Substitutions in a minibinder against an archaeal UPF0113 protein

The target was a UPF0113 domain-containing protein from a Candidatus Woesearchaeota archaeon.

Target sequence: MMWDFIERFTNENLVDEESVFQLGEEWYSVPKSLFKLGKDLPRHPVFVGTFLGRKKNNYIVPGVALLDLLAASKKTKKVFVADKAGWLFVCGKNVLHSSVQNVENAPQKGDWVLVMQSEDCLGFGEVETELSDAKGAIKNLFDIGDFLRRERKN

Starting binder: QRRAFRFLKEYFEEMMKDEDADNLTGNIRILRRLIQAYEYFGYAGDDDDDDILEALIAILREAIEEQ

This is the structural model for those sequences.
Amino acid sequence: MMWDFIERFTNENLVDEESVFQLGEEWYSVPKSLFKLGKDLPRHPVFVGTFLGRKKNNYIVPGVALLDLLAASKKTKKVFVADKAGWLFVCGKNVLHSSVQNVENAPQKGDWVLVMQSEDCLGFGEVETELSDAKGAIKNLFDIGDFLRRERKN
Amino acid sequence: QRRAFRFLKEYFEEMMKDEDADNLTGNIRILRRLIQAYEYFGYAGDDDDDDILEALIAILREAIEEQ
């Protein structure tokens, strides 16, 4: 499940499989040296690990650390947006094609792309129409503000 | 609901009110740092709430000073 999610973006090995473990609905990365030490400790190795993501139903909700790992891959398809478009995206809005300043790895219709603002990954979306379509938008599939908007407003 | 989560949510909501802020990119970068810190600690349980909140406040204070 975690590897299927990563493979949606890149075929590079971003994290050693032996360094990743699942605890309930959450995935963590633990450095090999710390994992060995954690095995000898009375506490669960999650205490020393890095959160990668959480399962929600049939989806992976990535944490910031996993988004950054995906963004560090040269193979991942990316779109880069201006300040206002990035702000709107974090508010839950789609990315207008006219707001895309640059791309990496030739995103095509149907692709999932990282939405980037400078060096920062803000989330990911789906290219629904060719990026040459000036009236199109990239659908917001996930952004880092999502879990903060899901709480009740009351 | 955790006080650390409420602090993070309130920061996010204040950021969302000001679409004309001079440093939208910087504010989003701060948000990412706060979220990452929350994710690092926030799945450890209720006993860590005060520690998480202190970490978030320290990160926000440091980020403001860097501006």
């Amino acid at each position: 499940m975690m590897w299927d999610f990563i493979e949606r973006f890149t075929n590079e090995n971003l994290v050693d499989e032996e360094s990743v473990f699942q605890l309930g609905e959450e995935w963590y990365s633990v450095p090999k040296s710390l994992f060995k030490l954690g095995k000898d400790l009375p506490r669960h190795p999650v205490f020393v690990g890095t959160f990668l993501g959480r399962k929600k139903n049939n989806y992976i909700v990535p944490g910031v650390a996993l988004l950054d790992l995906l963004a560090a891959s040269k193979k991942t398809k990316k779109v880069f947006v201006a300040d206002k478009a990035g702000w709107l995206f974090v508010c839950g809005k789609n990315v207008l094609h006219s707001s895309v300043q640059n791309v990496e790895n030739a995103p095509q219709k149907g692709d999932w792309v990282l939405v980037m603002q400078s060096e920062d990954c803000l989330g990911f979306g789906e290219v629904e129409t060719e990026l040459s379509d000036a009236k199109g938008a990239i659908k917001n599939l996930f952004d880092i503000g999502d879990f903060l908007r899901r709480e009740r407003k009351n | 609901q955790r006080r650390a989560f409420r602090f993070l949510k309130e920061y996010f909501e204040e950021m969302m009110k000001d679409e004309d802020a001079d440093n939208l990119t910087g504010n989003i970068r701060i948000l990412r740092r706060l979220i990452q810190a929350y994710e690092y600690f926030g799945y450890a349980g209720d006993d860590d709430d005060d520690d998480i909140l202190e970490a978030l406040i320290a990160i926000l204070r440091e980020a403001i000073e860097e501006q």

All the structures and binding effects described here were computed, and none was measured.

We began with F5→L/I28→T/E39→L, and the predicted effect on target engagement was a large drop from the starting design. In the binder's first helix, F5 had rested on target F147 and L148, whereas leucine reached only F147. In the second helix, threonine at 28 gave up target W87 for Q117, and leucine at 39 lost both the packing on target F51 and G63 and a hydrogen bond to the V64 backbone. Any of these could have mattered, and we kept the starting design.

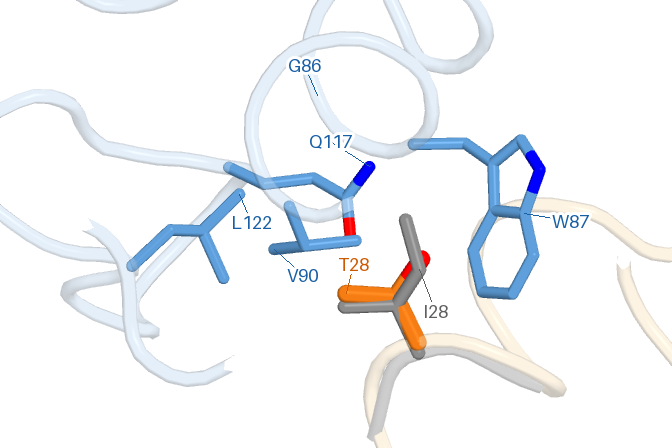
I28→T near target W87, V90, Q117 and L122, with the old side chain in gray, the new one in orange and target residues in blue. Dashes in these pictures mark polar contacts in a single prediction; the text counts only contacts that most of the models share.

When F12→Y was applied to the binder, predicted binding went up. This first-helix phenylalanine had sat against target V90, G145, L148 and R149. Tyrosine kept all that packing and added hydrogen bonds to the V90 backbone and to R149. The site seemed to suit an aromatic ring with a hydroxyl to engage the polar groups at its edge. This variant became the running best.

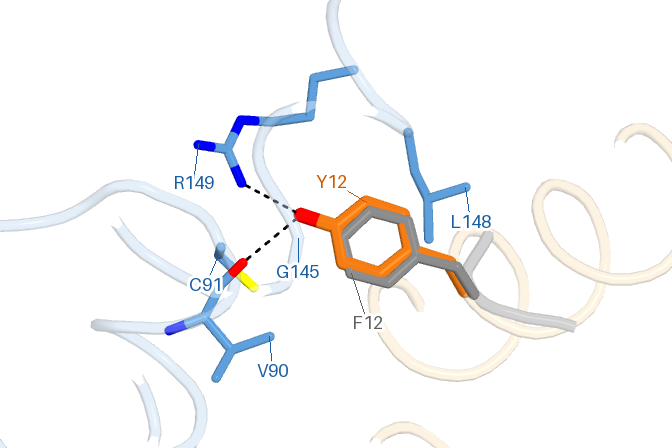
F12→Y among target V90, C91, G145, L148 and R149.

With M15→Y in place, the binder was predicted to underperform the running best by a wide margin. M15, one turn along the same helix, had packed on target W87 and hydrogen-bonded to it through the backbone. Tyrosine held no lasting contact, and its binder neighbours Y12 and M16 lost packing on target V90 and C91. Perhaps the rigid ring could not fit where flexible methionine had.

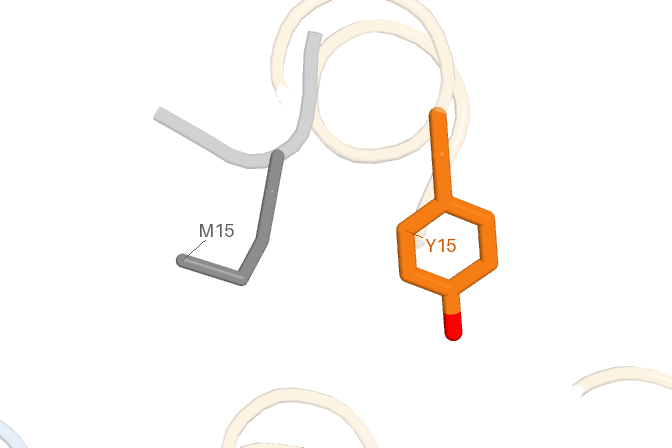
M15→Y, with the old binder laid onto the new pose and no target residue near enough to draw.

E19→Q/L24→A/E39→P came out as strongly affinity-reducing in the prediction. Glutamine in the loop between the helices kept target W87 but lost K84. At 24, leucine had spanned target D83, K84 and W87, and little alanine reached only W87. Proline at 39 retained target F51 but lost the hydrogen bond to V64, and may also have strained the second helix.

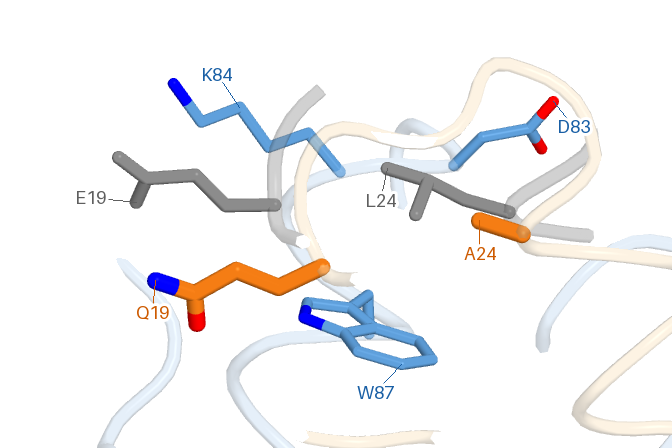
L24→A and E19→Q beside target D83, K84 and W87.

Once the binder acquired E19→D/L31→S/Y38→V, the complex was expected to be far less stable. No reliable pose emerged, so we could read only the old contacts. E19 had lain against target K84 and W87, L31 had grazed V90, I144 and L148, and Y38 had packed on F147. Shrinking the two second-helix residues plausibly removed hydrophobic support from the interface or from the binder's own core.

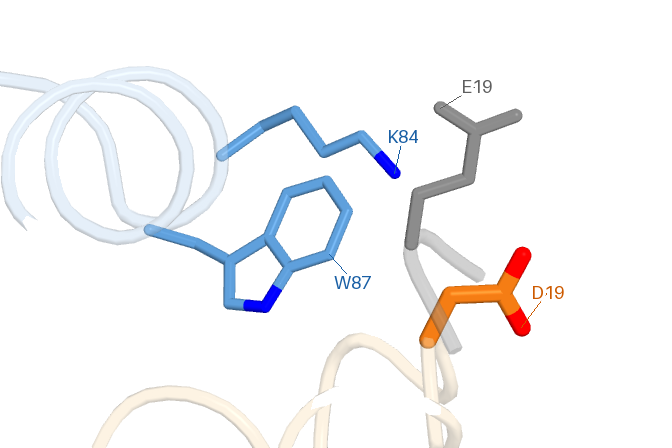
E19→D beside target K84 and W87.

For Q1→L/D18→T/I35→Y, computed target engagement was sharply reduced, again without a trustworthy pose. The binder's Q1 had hydrogen-bonded to target E151, and D18 in the loop had only brushed W87. I35, in the second helix, had nestled against target V64, I144 and F147. Tyrosine might have crowded that hydrophobic patch, although this variant did not isolate it.

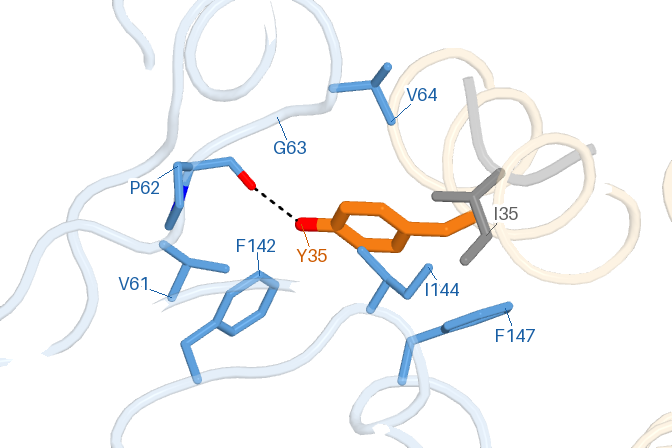
I35→Y near target G63, V64, F142, I144 and F147.

When we applied M16→Q, predicted binding stayed flat. Methionine in the binder's first helix had packed on target C91, and glutamine did the same. A polar side chain of similar length apparently served equally well, and the running best kept M16.

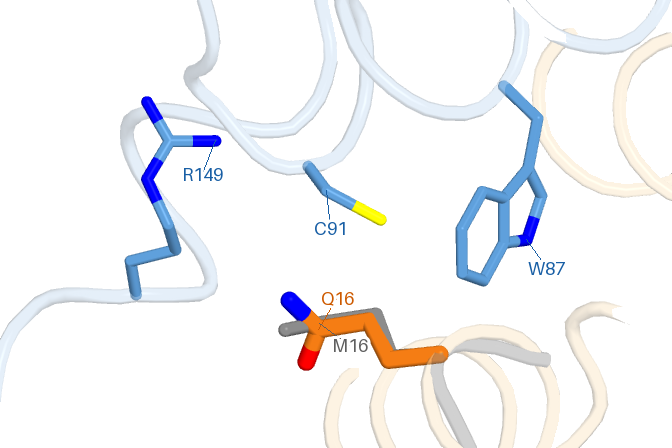
M16→Q near target W87, C91 and R149.

With E19→R in place, the binder roughly matched the running best in predicted binding. Arginine still lay against target W87, but it lost the packing on K84 and brought a positive charge close to that lysine. We might have expected a penalty, but perhaps a flexible loop let water screen the charges.

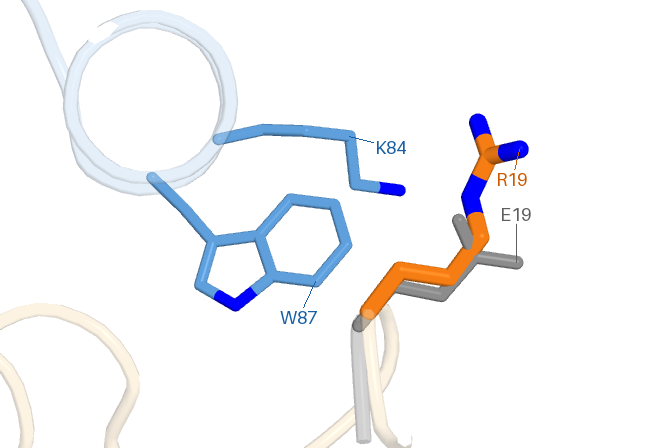
E19→R beside target K84 and W87.

A44→G was predicted to be affinity-neutral. In the loop after the binder's second helix, alanine had just grazed target Y28 and V46, and glycine just grazed E26 and Y28. The missing methyl group had probably contributed little. New packing elsewhere, of binder Q1 on target N154 and binder I35 on target L148, brought no clear gain.

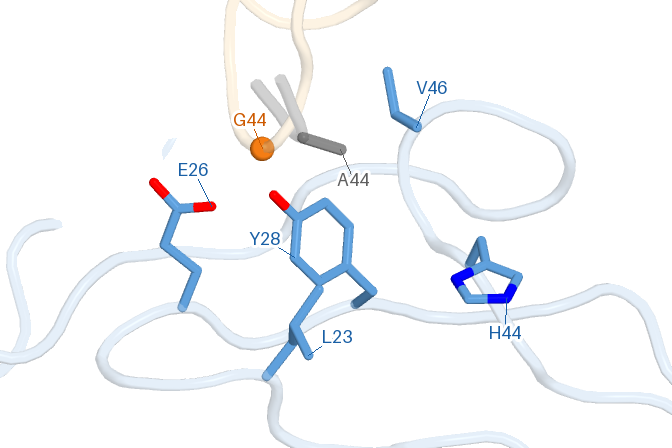
A44→G near target E26, Y28, H44 and V46.

Once the binder took on Y12→R, the modelled complex was much less stable. Arginine preserved the hydrogen bond to the target's V90 backbone, but lost the packing on V90 and G145 and the hydrogen bond to R149, whose positive charge it now faced. Binder L8 and M15 also lost contacts. So one retained hydrogen bond was not enough, and the likely costs were the missing ring and repulsion in a fairly enclosed site.

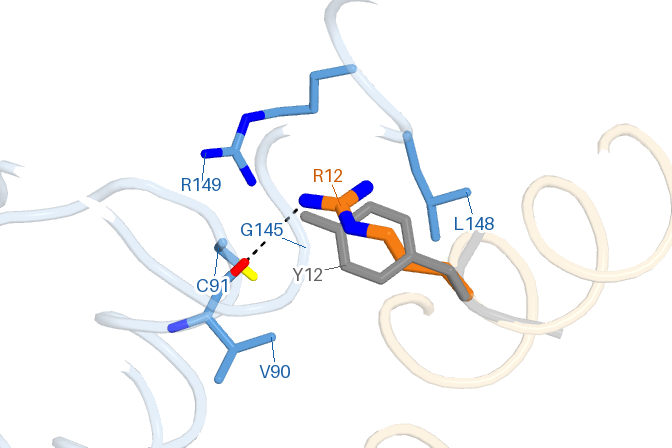
Y12→R among target V90, C91, G145, L148 and R149.

The effect of Q1→N/E19→L/A44→W on predicted engagement was a steep fall. The shorter asparagine at the binder's N-terminus lost the hydrogen bond to target E151, leucine at 19 kept only target W87, and tryptophan at 44 found target F47. These modest changes at the margins did not readily explain so large a loss.

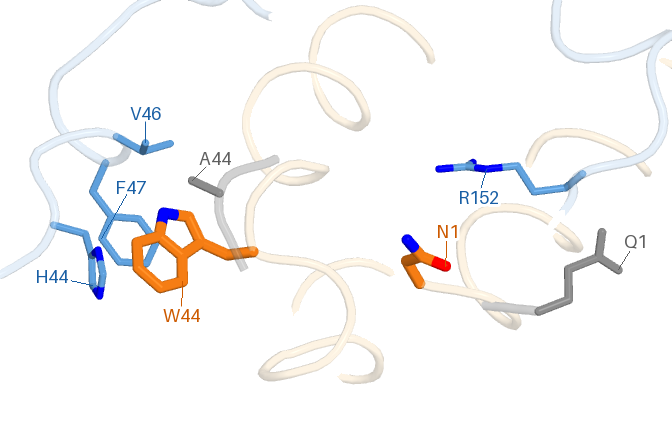
A44→W and Q1→N with target H44, V46, F47 and R152, the old binder laid onto the new pose.

When E19→Q was applied alone, computed binding held level. The binder's glutamine packed on target W87 and let go of K84, so the negative charge seemed dispensable. That suggested the earlier loss with E19→Q/L24→A/E39→P had come from position 24, position 39 or both.

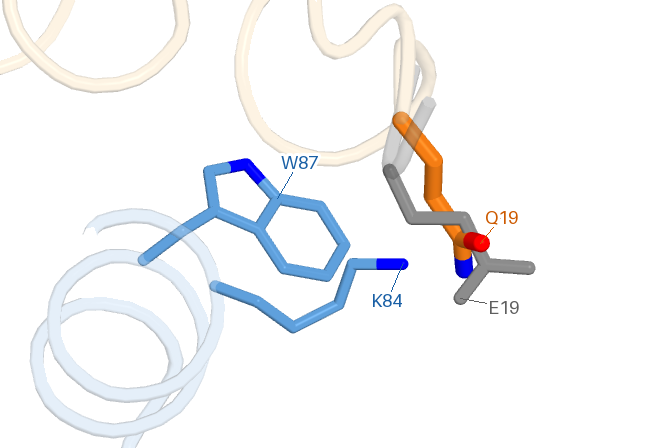
E19→Q beside target K84 and W87.

With I28→E/R32→L/A44→N in place, the binder fell far short of the running best in the prediction and had no dependable pose. R32, in the middle of the second helix, had formed salt bridges with target D68 and D120, hydrogen-bonded to the C121 backbone and packed on I144. Leucine could supply none of those polar interactions. Glutamate also put a charge where I28 had packed on target W87, while A44 had been peripheral. The first two substitutions were the likelier causes, but we could not separate them.

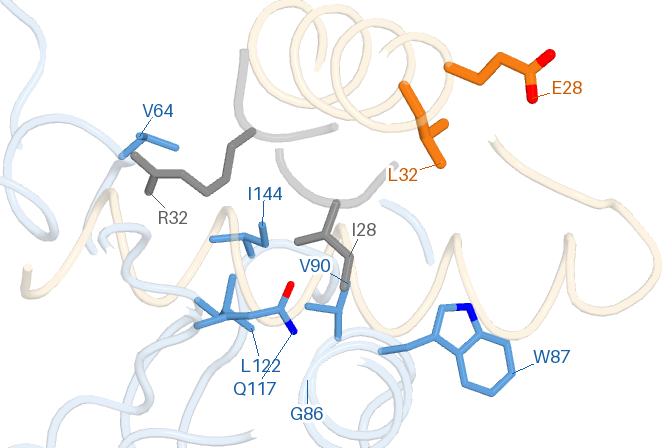
R32→L and I28→E with target V64, W87, V90, Q117, L122 and I144, the variant laid onto the earlier design's pose.

We found F5→M/L8→K/Y38→N to be heavily affinity-reducing in the model, and its pose was uncertain. All three original binder residues had packed on target F147, with F5 and L8 also covering L148. Removing two rings and introducing a charge probably dismantled their shared hydrophobic cover, though no single substitution could be blamed.

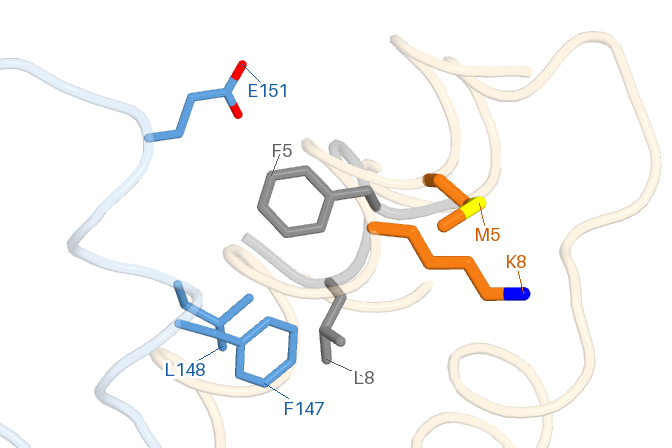
F5→M and L8→K with target F147, L148 and E151, the variant laid onto the earlier design's pose.

Once the binder acquired E19→P, the complex was predicted to be about as stable as before. Proline, like arginine and glutamine, lost the packing on target K84 and kept W87. The loop apparently tolerated even a constrained backbone here, and E19 stayed in the running best.

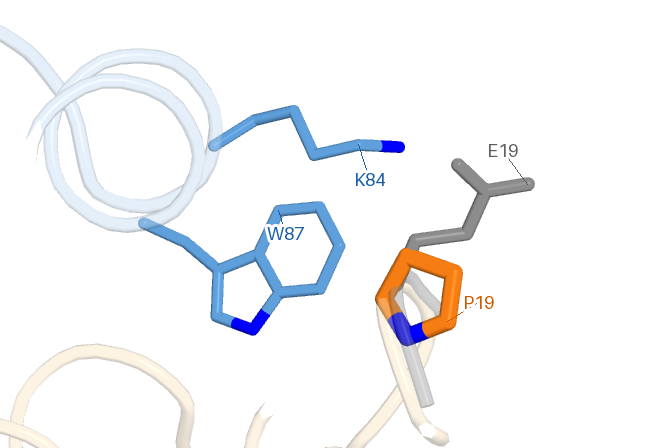
E19→P beside target K84 and W87.

For M16→Q/T25→A/I28→V, predicted target engagement improved on the running best. Q16 still packed on target C91. Alanine at 25 gave up threonine's hydrogen bond to target D83, but packed on that residue and made a backbone hydrogen bond to Q117. Where I28 had packed on W87 alone, valine also reached V90, Q117 and L122. Binder L31 gained packing on target V90, while Y12 lost its packing there and L24 lost D83.

Smaller side chains may have let the second helix settle closer, with valine staying nonpolar where threonine and glutamate had not. Since M16→Q alone had been neutral, positions 25 and 28 were the likelier source of the gain, though neither was tested alone. All three substitutions were carried forward.

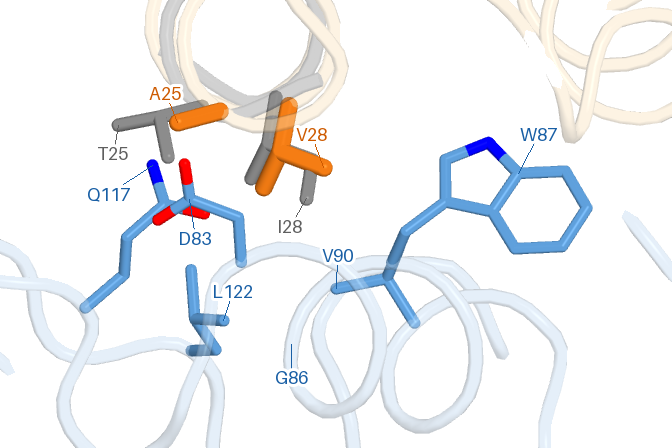
I28→V and T25→A near target D83, W87, V90, Q117 and L122.

That variant was the overall best. It differed from the start by F12→Y/M16→Q/T25→A/I28→V, and was predicted to bind far better, with a confidently modelled interface.

Final binder: QRRAFRFLKEYYEEMQKDEDADNLAGNVRILRRLIQAYEYFGYAGDDDDDDILEALIAILREAIEEQ

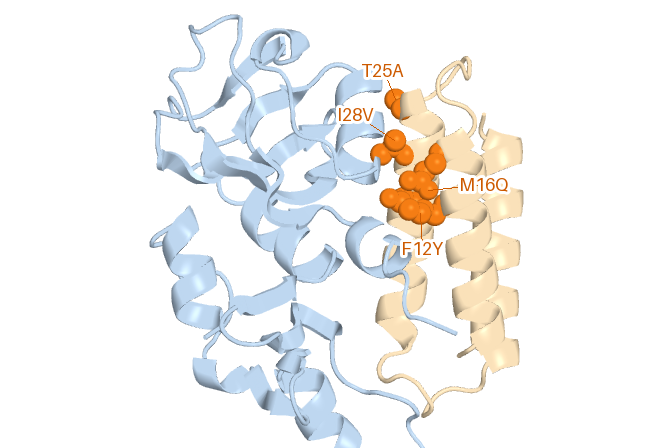
The whole final complex, with the target in pale blue, the binder in pale orange and side chains that differ from the start as orange spheres.

So what did this target want? The predictions favored two binder helices covering its hydrophobic surface, with F5, L8, I35 and Y38 around target F147, and M15, L24 and V28 against target W87. The clearest single preference was tyrosine at binder position 12, combining ring packing with hydrogen bonds to target V90 and R149. The favored design also had small, nonpolar residues at 25 and 28, R32 facing the target's acidic D68 and D120, R29 pairing with D120, and E39 bonding to the V64 backbone. Most of these preferences rested on contacts and combined substitutions, so they were less certain.

Binder positions 16, 19 and 44 tolerated the single substitutions tried, without predicted gain. The predictions argued directly against arginine at 12 and tyrosine at 15. More tentatively, they argued against polar or charged residues at 8 and 28, extra bulk at 35, and giving up the large hydrophobic side chains or the polar contacts of R32 and E39.